The target is a hydrogenase expression/formation protein from Rhodobacterales.

Target sequence: MTHPLIDRLSSEMGWQDLNDRDALDAFIQQPGAHALFVPGDPKRNLETADVAVILPELKMAFQGQFDCAVVGDDIETELRQETKVLKTPSLIFYRDGQMIGNIPKVRDWDEYMVRIAQILAQPVAAE

Starting minibinder: QSYLAGVLRPPKKEVREIFKIWAKENGIDDPNIFGDDINGYKPQYEDAYDEFLFDVIEAREAARQ

Backbone model:
Amino acid sequence: MTHPLIDRLSSEMGWQDLNDRDALDAFIQQPGAHALFVPGDPKRNLETADVAVILPELKMAFQGQFDCAVVGDDIETELRQETKVLKTPSLIFYRDGQMIGNIPKVRDWDEYMVRIAQILAQPVAAE
Amino acid sequence: QSYLAGVLRPPKKEVREIFKIWAKENGIDDPNIFGDDINGYKPQYEDAYDEFLFDVIEAREAARQ
Repeated sequence: MTHPLIDRLSSEMGWQDLNDRDALDAFIQQPGAHALFVPGDPKRNLETADVAVILPELKMAFQGQFDCAVVGDDIETELRQETKVLKTPSLIFYRDGQMIGNIPKVRDWDEYMVRIAQILAQPVAAE
Repeated sequence: QSYLAGVLRPPKKEVREIFKIWAKENGIDDPNIFGDDINGYKPQYEDAYDEFLFDVIEAREAARQ
């Protein structure tokens, strides 16, 4: 089942819908920083729609320092288990195939700006 | 007026109060529109909240002109 505020991300903005593991891996392994939108169930949580509206504004505010894709229902559970980011909605950030941070649940705008800037400043997780 | 264009900047709780104002302007005058769940809404208002957020999107896009 689709949700119109999530669907517009692909239909109007051209974001990928990551519906299988190969698509997910290809997206996060491209050069640069990538944000995965993990929607959860929009019918059970008001916050899913809020993040769907806020995330495009965040992408613009960061002037393309990251691109975005939507995690499909078929791989959402696998991704949550793999990353240990269990709450939804959430944003999971990658650089060159490596997870560099996450932001679970909806946050106030100022918090997003601070946390995304901090995430984008982090090196890849190499110890 | 474009009070909707600023909706994404306020705290989440204030967004909920702005939705109540929008809902009343759109013929939904229910002081208990969210019931007891501050992170959700009564099921009958699901479509209304989506319409509210689409109006927010349209206002933001218009303000960027």

All structures here are computed models, and every effect on binding is a prediction drawn from them rather than a measurement.

Taken on its own, phenylalanine in place of the binder's Tyr41 is predicted to be binding-neutral. This loop residue rests against Leu46 of the target, and the phenylalanine ring does the same. The two side chains differ only by a hydroxyl, so that group seems to contribute little here. The starting design remains the parent, the best design so far and the one on which the next variant is built.

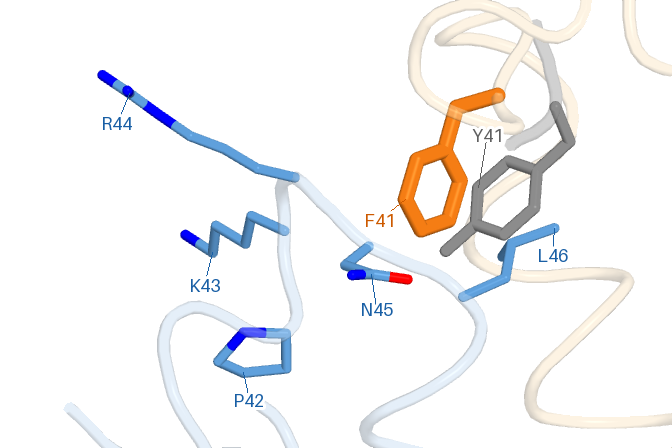
Phenylalanine (orange) in place of binder Tyr41 (gray), with target residues Pro42 through Leu46 in blue. Only one of the repeated predictions is pictured each time, with dashes for its possible hydrogen bonds; the text counts only contacts that most of the models share.

Swap in proline for Leu8 and the binder is expected to bind more weakly. From its loop, the leucine makes a hydrophobic contact with target Val53. With proline, the model cannot place the binder on the target with confidence, so there are no new contacts to interpret. Proline has a shorter reach and restricts the backbone, and either could be the trouble. The leucine stays.

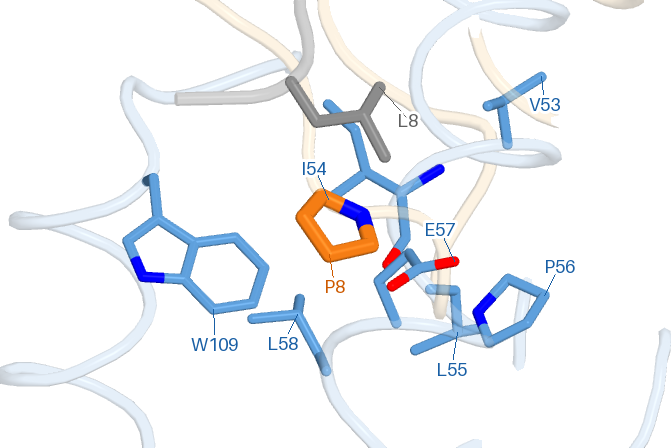
Proline in place of binder Leu8, laid onto the parent's pose, with target Val53 through Leu58 and Trp109.

Tyrosine in place of Lys12 is likely neutral for binding, as modelled against the parent. In the binder's second helix, the lysine forms a salt bridge with target Glu47, lies against target Val106 and has a backbone hydrogen bond to target Asp108. Tyrosine keeps the last two and gives up the salt bridge, instead leaning on the target's Glu47 and Asp50 and hydrogen bonding to the aspartate. Elsewhere, binder Leu8 picks up target Ile54, but binder Arg16 loses both its contact with target Leu46 and its salt bridge to target Asp50. The gains and losses plausibly cancel, and the parent is unchanged.

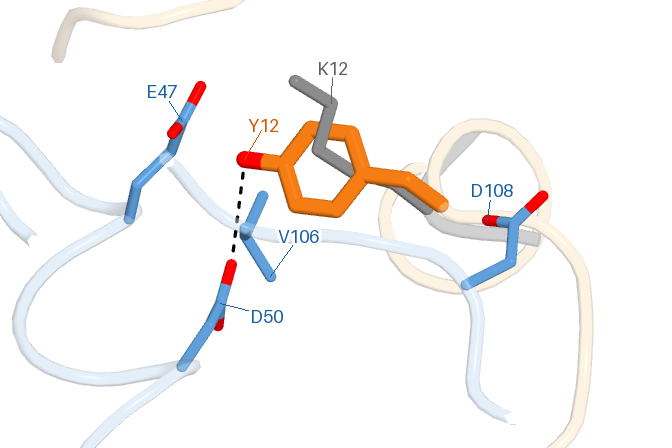
Tyrosine in place of binder Lys12, with target Glu47, Asp50, Val106 and Asp108.

The binder bearing isoleucine in place of Leu53 is predicted to underperform the parent. Leu53 projects from the third helix into a hydrophobic patch made by the target's Leu5, Ala49 and Val53. The variant has no dependable bound arrangement to compare with that. Isoleucine is the same size as leucine but branches closer to the backbone, which suggests that the patch, or the helix presenting the residue, is sensitive to shape. Leu53 is retained.

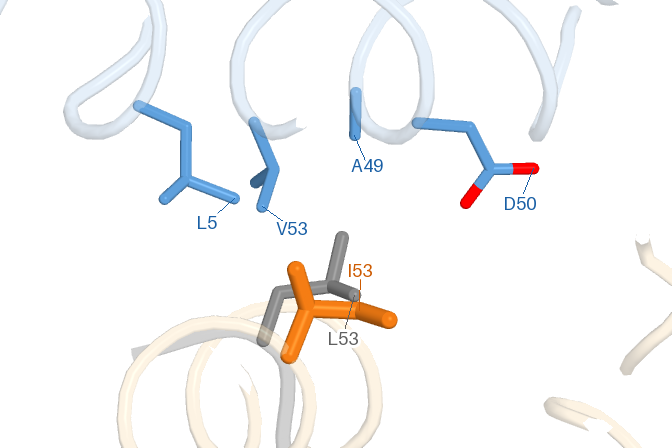
Isoleucine in place of binder Leu53, laid onto the parent's pose, with target Leu5, Ala49, Asp50 and Val53.

Methionine in place of Lys12 seems to help predicted binding. It preserves the contact with target Val106 and the backbone hydrogen bond to target Asp108, and trades the salt bridge with target Glu47 for packing against target Asp50. Unlike the tyrosine, it does so without costing binder Arg16 its contacts. A slender, flexible, uncharged chain may suit the space beside Val106, and an exposed salt bridge is often worth little because water competes for both charges. The Met12 variant becomes the parent.

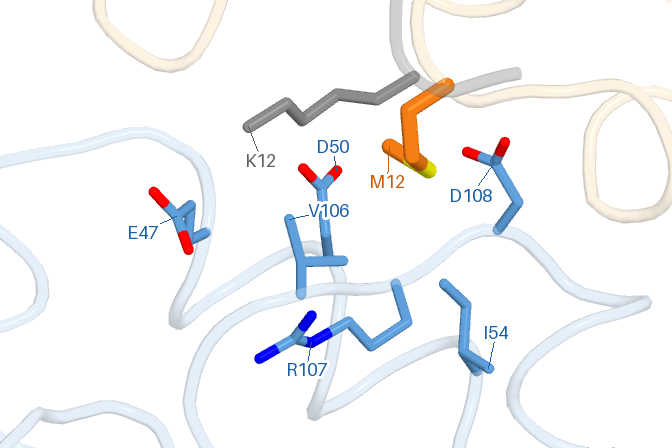
Methionine in place of binder Lys12, with target Glu47, Asp50, Ile54 and Val106 through Asp108.

With proline in place of Leu8 in this new parent, computed binding to the target is reduced. Here the leucine touches both Val53 and Glu57 of the target, whereas proline holds no lasting contact with any target residue. Binder Phe54 gains a contact with target Arg8, apparently too little to compensate. The likely cost is the loss of a side chain that reaches from the loop to the target helix, and the replacement is dropped.

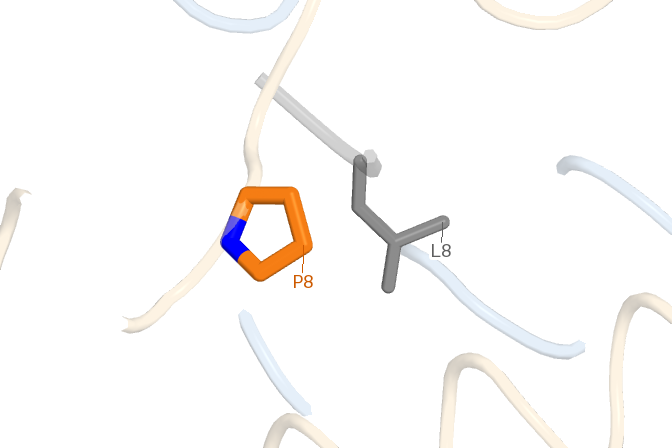
Proline in place of binder Leu8, with the parent laid onto the variant's pose and no target residue near enough to draw.

By itself, tyrosine in place of Arg64 appears to disfavor binding in the model. Near the end of the third helix, the arginine pairs with target Glu57 and lies along target Met60. Tyrosine keeps only the Met60 contact. Binder Tyr41 gains a hydrogen bond to the backbone of target Lys43, while binder Glu61 comes close to the like charge of target Glu12. The lost salt bridge, that repulsion and the bulk of the ring are all possible causes, and this variant cannot separate them. The parent keeps Arg64.

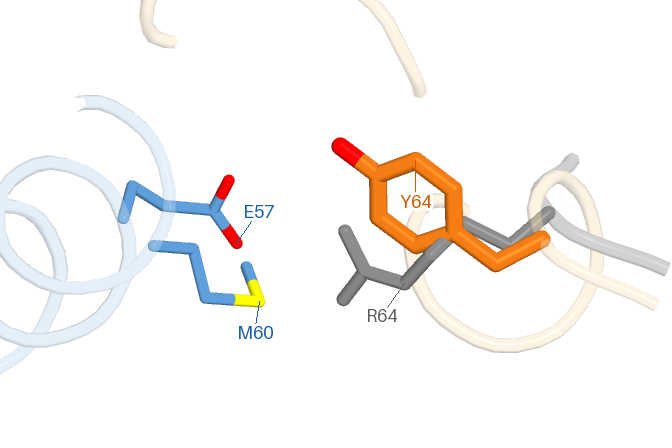
Tyrosine in place of binder Arg64, with target Glu57 and Met60.

Put tryptophan in place of Ile38 and the binder is predicted to bind much as the parent does. The isoleucine, in a loop, only grazes target Leu46, and the tryptophan finds no consistent partner on the target. There is little to lose at this position, and the larger ring apparently adds no useful packing. It is not carried forward.

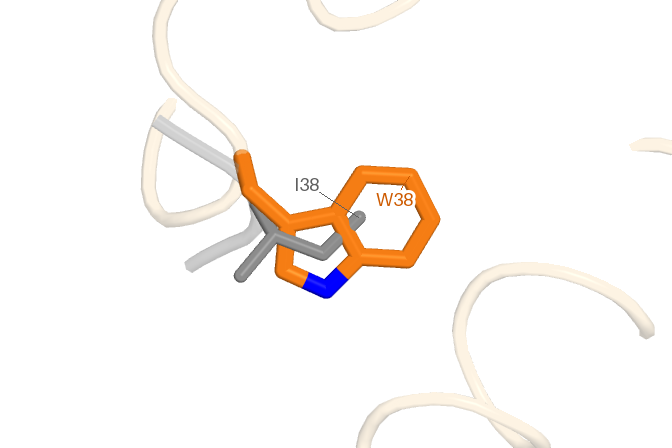
Tryptophan in place of binder Ile38, with no target residue near enough to draw.

Asparagine in place of Ile57 is predicted to be severely detrimental to binding. One helical turn beyond binder Leu53, the isoleucine fits against the target's Arg8 and Val53. With asparagine, the model no longer settles on a trustworthy complex. A reasonable reading is that this position needs to cover nonpolar surface, and that a short amide would have to shed water there without good hydrogen bonds in return. Ile57 stays.

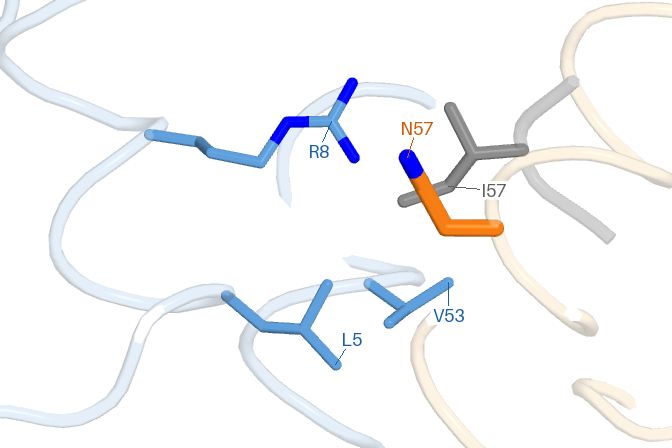
Asparagine in place of binder Ile57, with target Leu5, Arg8 and Val53.

The binder bearing methionine in place of Arg64 performs like the parent in the predictions. The salt bridge with target Glu57 disappears, and the contact with target Met60 dwindles to a light touch. Since that costs nothing evident, the missing salt bridge alone is unlikely to explain the tyrosine result; the rigid ring or the accompanying charge repulsion is a better candidate. With no gain, the parent stands.

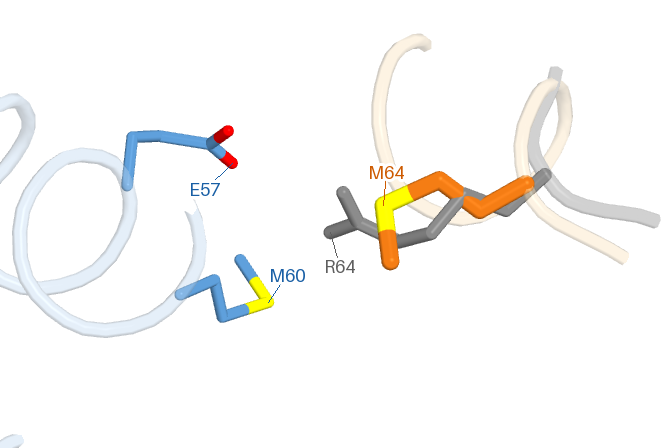
Methionine in place of binder Arg64, with target Glu57 and Met60.

Valine in place of Glu46 seems binding-neutral as computed. The glutamate, in the binder's third helix, just brushes target Lys43, and the valine makes no sustained contact with the target. Although the glutamate and lysine carry opposite charges, their proximity appears to count for little. The parent keeps its glutamate.

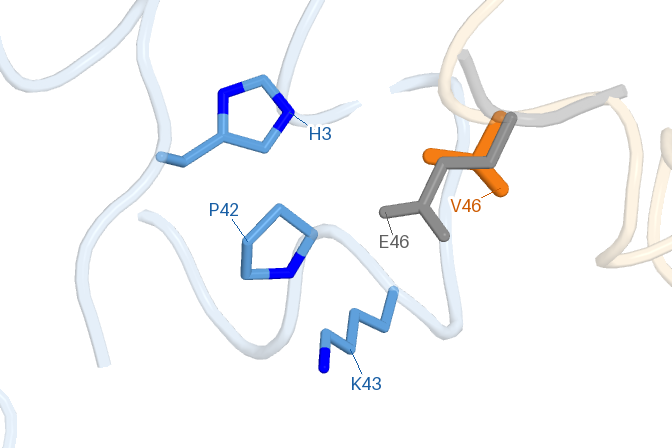
Valine in place of binder Glu46, with target His3, Pro42 and Lys43.

With serine in place of Tyr41, predicted binding improves. Serine sits against target Leu46 as the tyrosine does, and the only other change is that binder Leu8 loses touch with target Glu57, so the contacts do not explain the gain. Given that phenylalanine is neutral here, the ring looks dispensable, and a small polar residue may let the loop settle more comfortably. Ser41 joins Met12 in the parent.

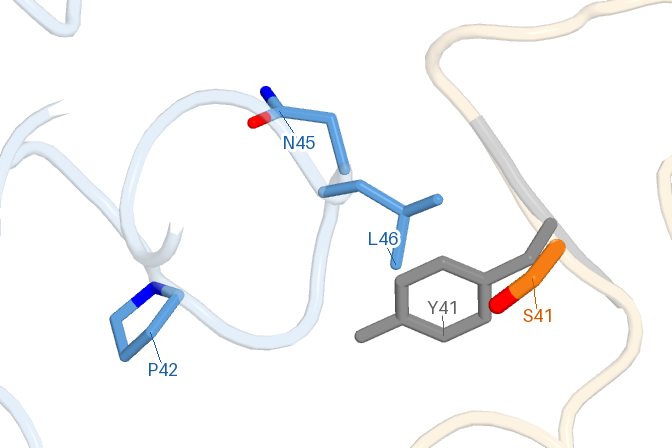
Serine in place of binder Tyr41, with target Pro42, Asn45 and Leu46.

Swap in proline for Leu8 on the Met12 and Ser41 background, and the result is a far weaker predicted binder. The parent's leucine still lies against target Val53, while the variant cannot be positioned reliably. Proline has now lost ground in three different parents, which points to a need of the position itself, whether for leucine's hydrophobic reach or for a backbone shape that proline disturbs. Leu8 is kept.

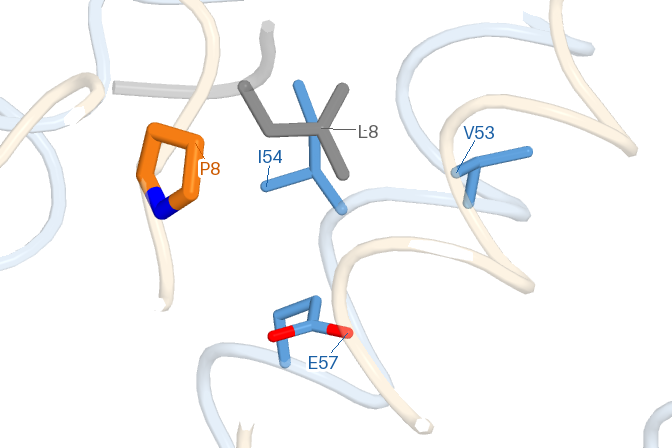
Proline in place of binder Leu8, laid onto the parent's pose, with target Val53, Ile54 and Glu57.

Taken alone, leucine in place of Pro10 appears to favor binding in the model. The proline, in the same loop as Leu8, has no persistent contact with the target, and the leucine just reaches target Trp109. So light a touch is a thin explanation. Releasing proline's constraint on the backbone may also help the loop present its other side chains, though the contacts do not establish this. The parent now carries Leu10, Met12 and Ser41.

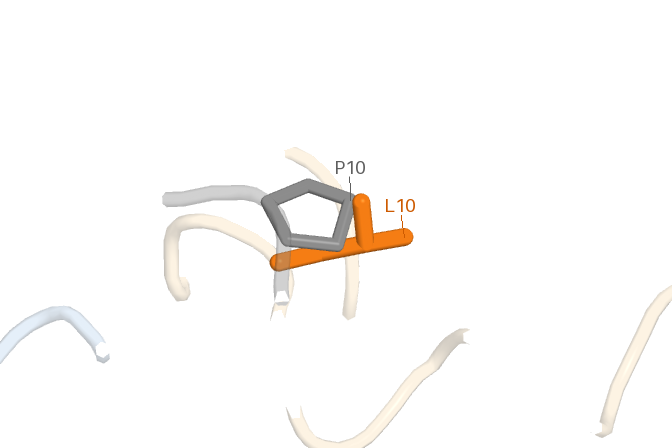
Leucine in place of binder Pro10, with no target residue near enough to draw.

Relative to this parent, tyrosine in place of Met12 is expected to be detrimental to binding. The contact with target Val106 and the backbone hydrogen bond to target Asp108 survive, but the packing against target Asp50 is lost. This agrees with the earlier order, in which tyrosine only matches lysine and methionine beats it. The ring touches Asp50 in one background and misses it in the other, so the common factor may be that it adapts to this site less readily than a flexible chain. Met12 stays.

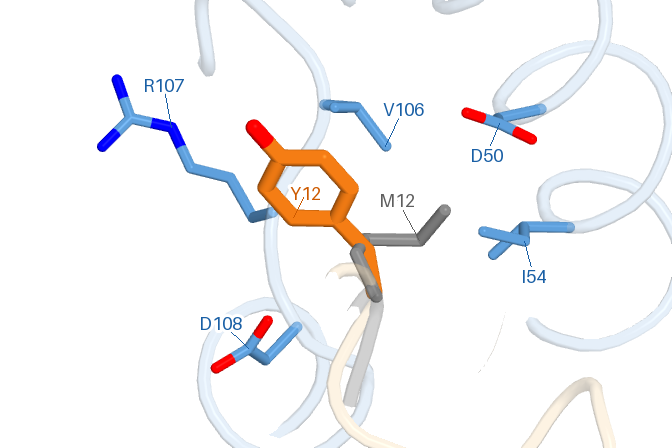
Tyrosine in place of binder Met12, with target Asp50, Ile54 and Val106 through Asp108.

The binder bearing glycine in place of Glu46 underperforms the parent in predicted binding. The glancing contact with target Lys43 goes, but valine loses that too without penalty. More telling are the losses in a binder loop: Phe34 leaves target Leu46, and Asn39 gives up both its main-chain hydrogen bond with that leucine and its contact with target Glu47. A salt bridge gained between binder Glu61 and target Arg8 does not make up the difference. Glycine is a poor helix former and may loosen the structure that holds the loop in position. The replacement is not kept.

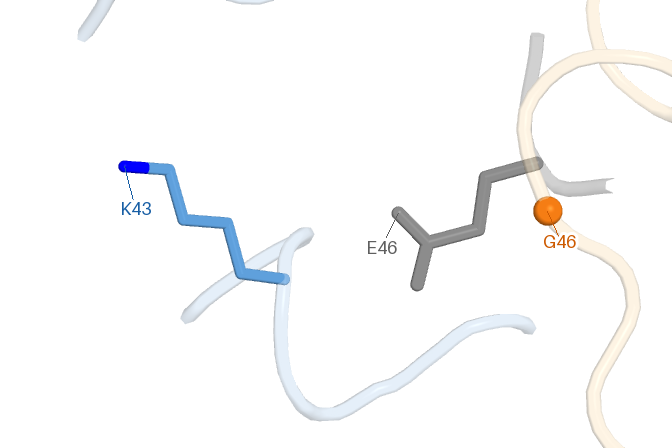
Glycine in place of binder Glu46, with target Lys43.

The best design overall has leucine in place of Pro10, methionine in place of Lys12 and serine in place of Tyr41. It is predicted to bind far better than the starting design, and its interface is modelled with confidence.

Final sequence: QSYLAGVLRLPMKEVREIFKIWAKENGIDDPNIFGDDINGSKPQYEDAYDEFLFDVIEAREAARQ

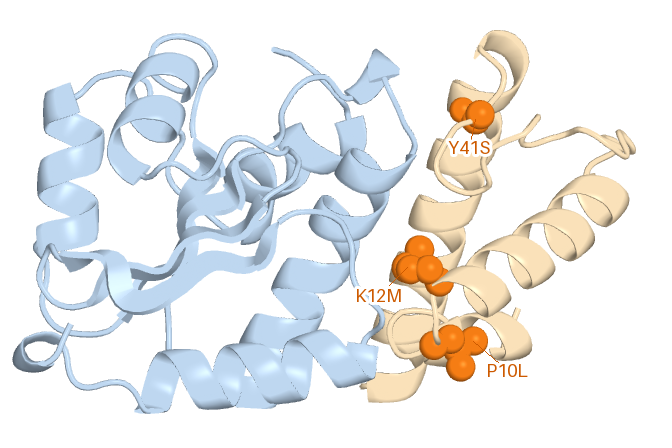
The whole final complex, with the target in pale blue, the binder in pale orange, and binder Leu10, Met12 and Ser41 as orange spheres.

Against this target, the predictions favor a helix with well-fitted hydrophobic side chains. Binder Leu53, Phe54 and Ile57 together cover the target's Pro4, Leu5, Arg8, Ala49 and Val53, with leucine preferred to its isomer at 53 and isoleucine strongly preferred to a polar amide at 57. Around them, binder Arg16 and Tyr49 engage target Asp50, the binder's own Asp50 hydrogen bonds to target His3, and binder Arg9 and Arg60 pair with target Glu57. Target Leu46 is met by binder Arg16, Phe34, Ser41 and Tyr49, and by the backbone of Asn39. Apart from positions 41, 53 and 57, these roles rest on modelled contacts, with no replacement to test them.

The predictions also favor leucine at binder position 8 to reach target Val53, leucine over proline at 10, a flexible nonpolar methionine at 12 beside target Val106, and a small serine over an aromatic ring at 41. Peripheral positions accept some changes without benefit, namely tryptophan at 38, valine at 46 and methionine at 64. The replacements they disfavor most are asparagine at 57 and proline at 8, followed by isoleucine at 53, tyrosine at 64 or in place of Met12, and glycine at 46, where a residue that hardly meets the target may still support those that do.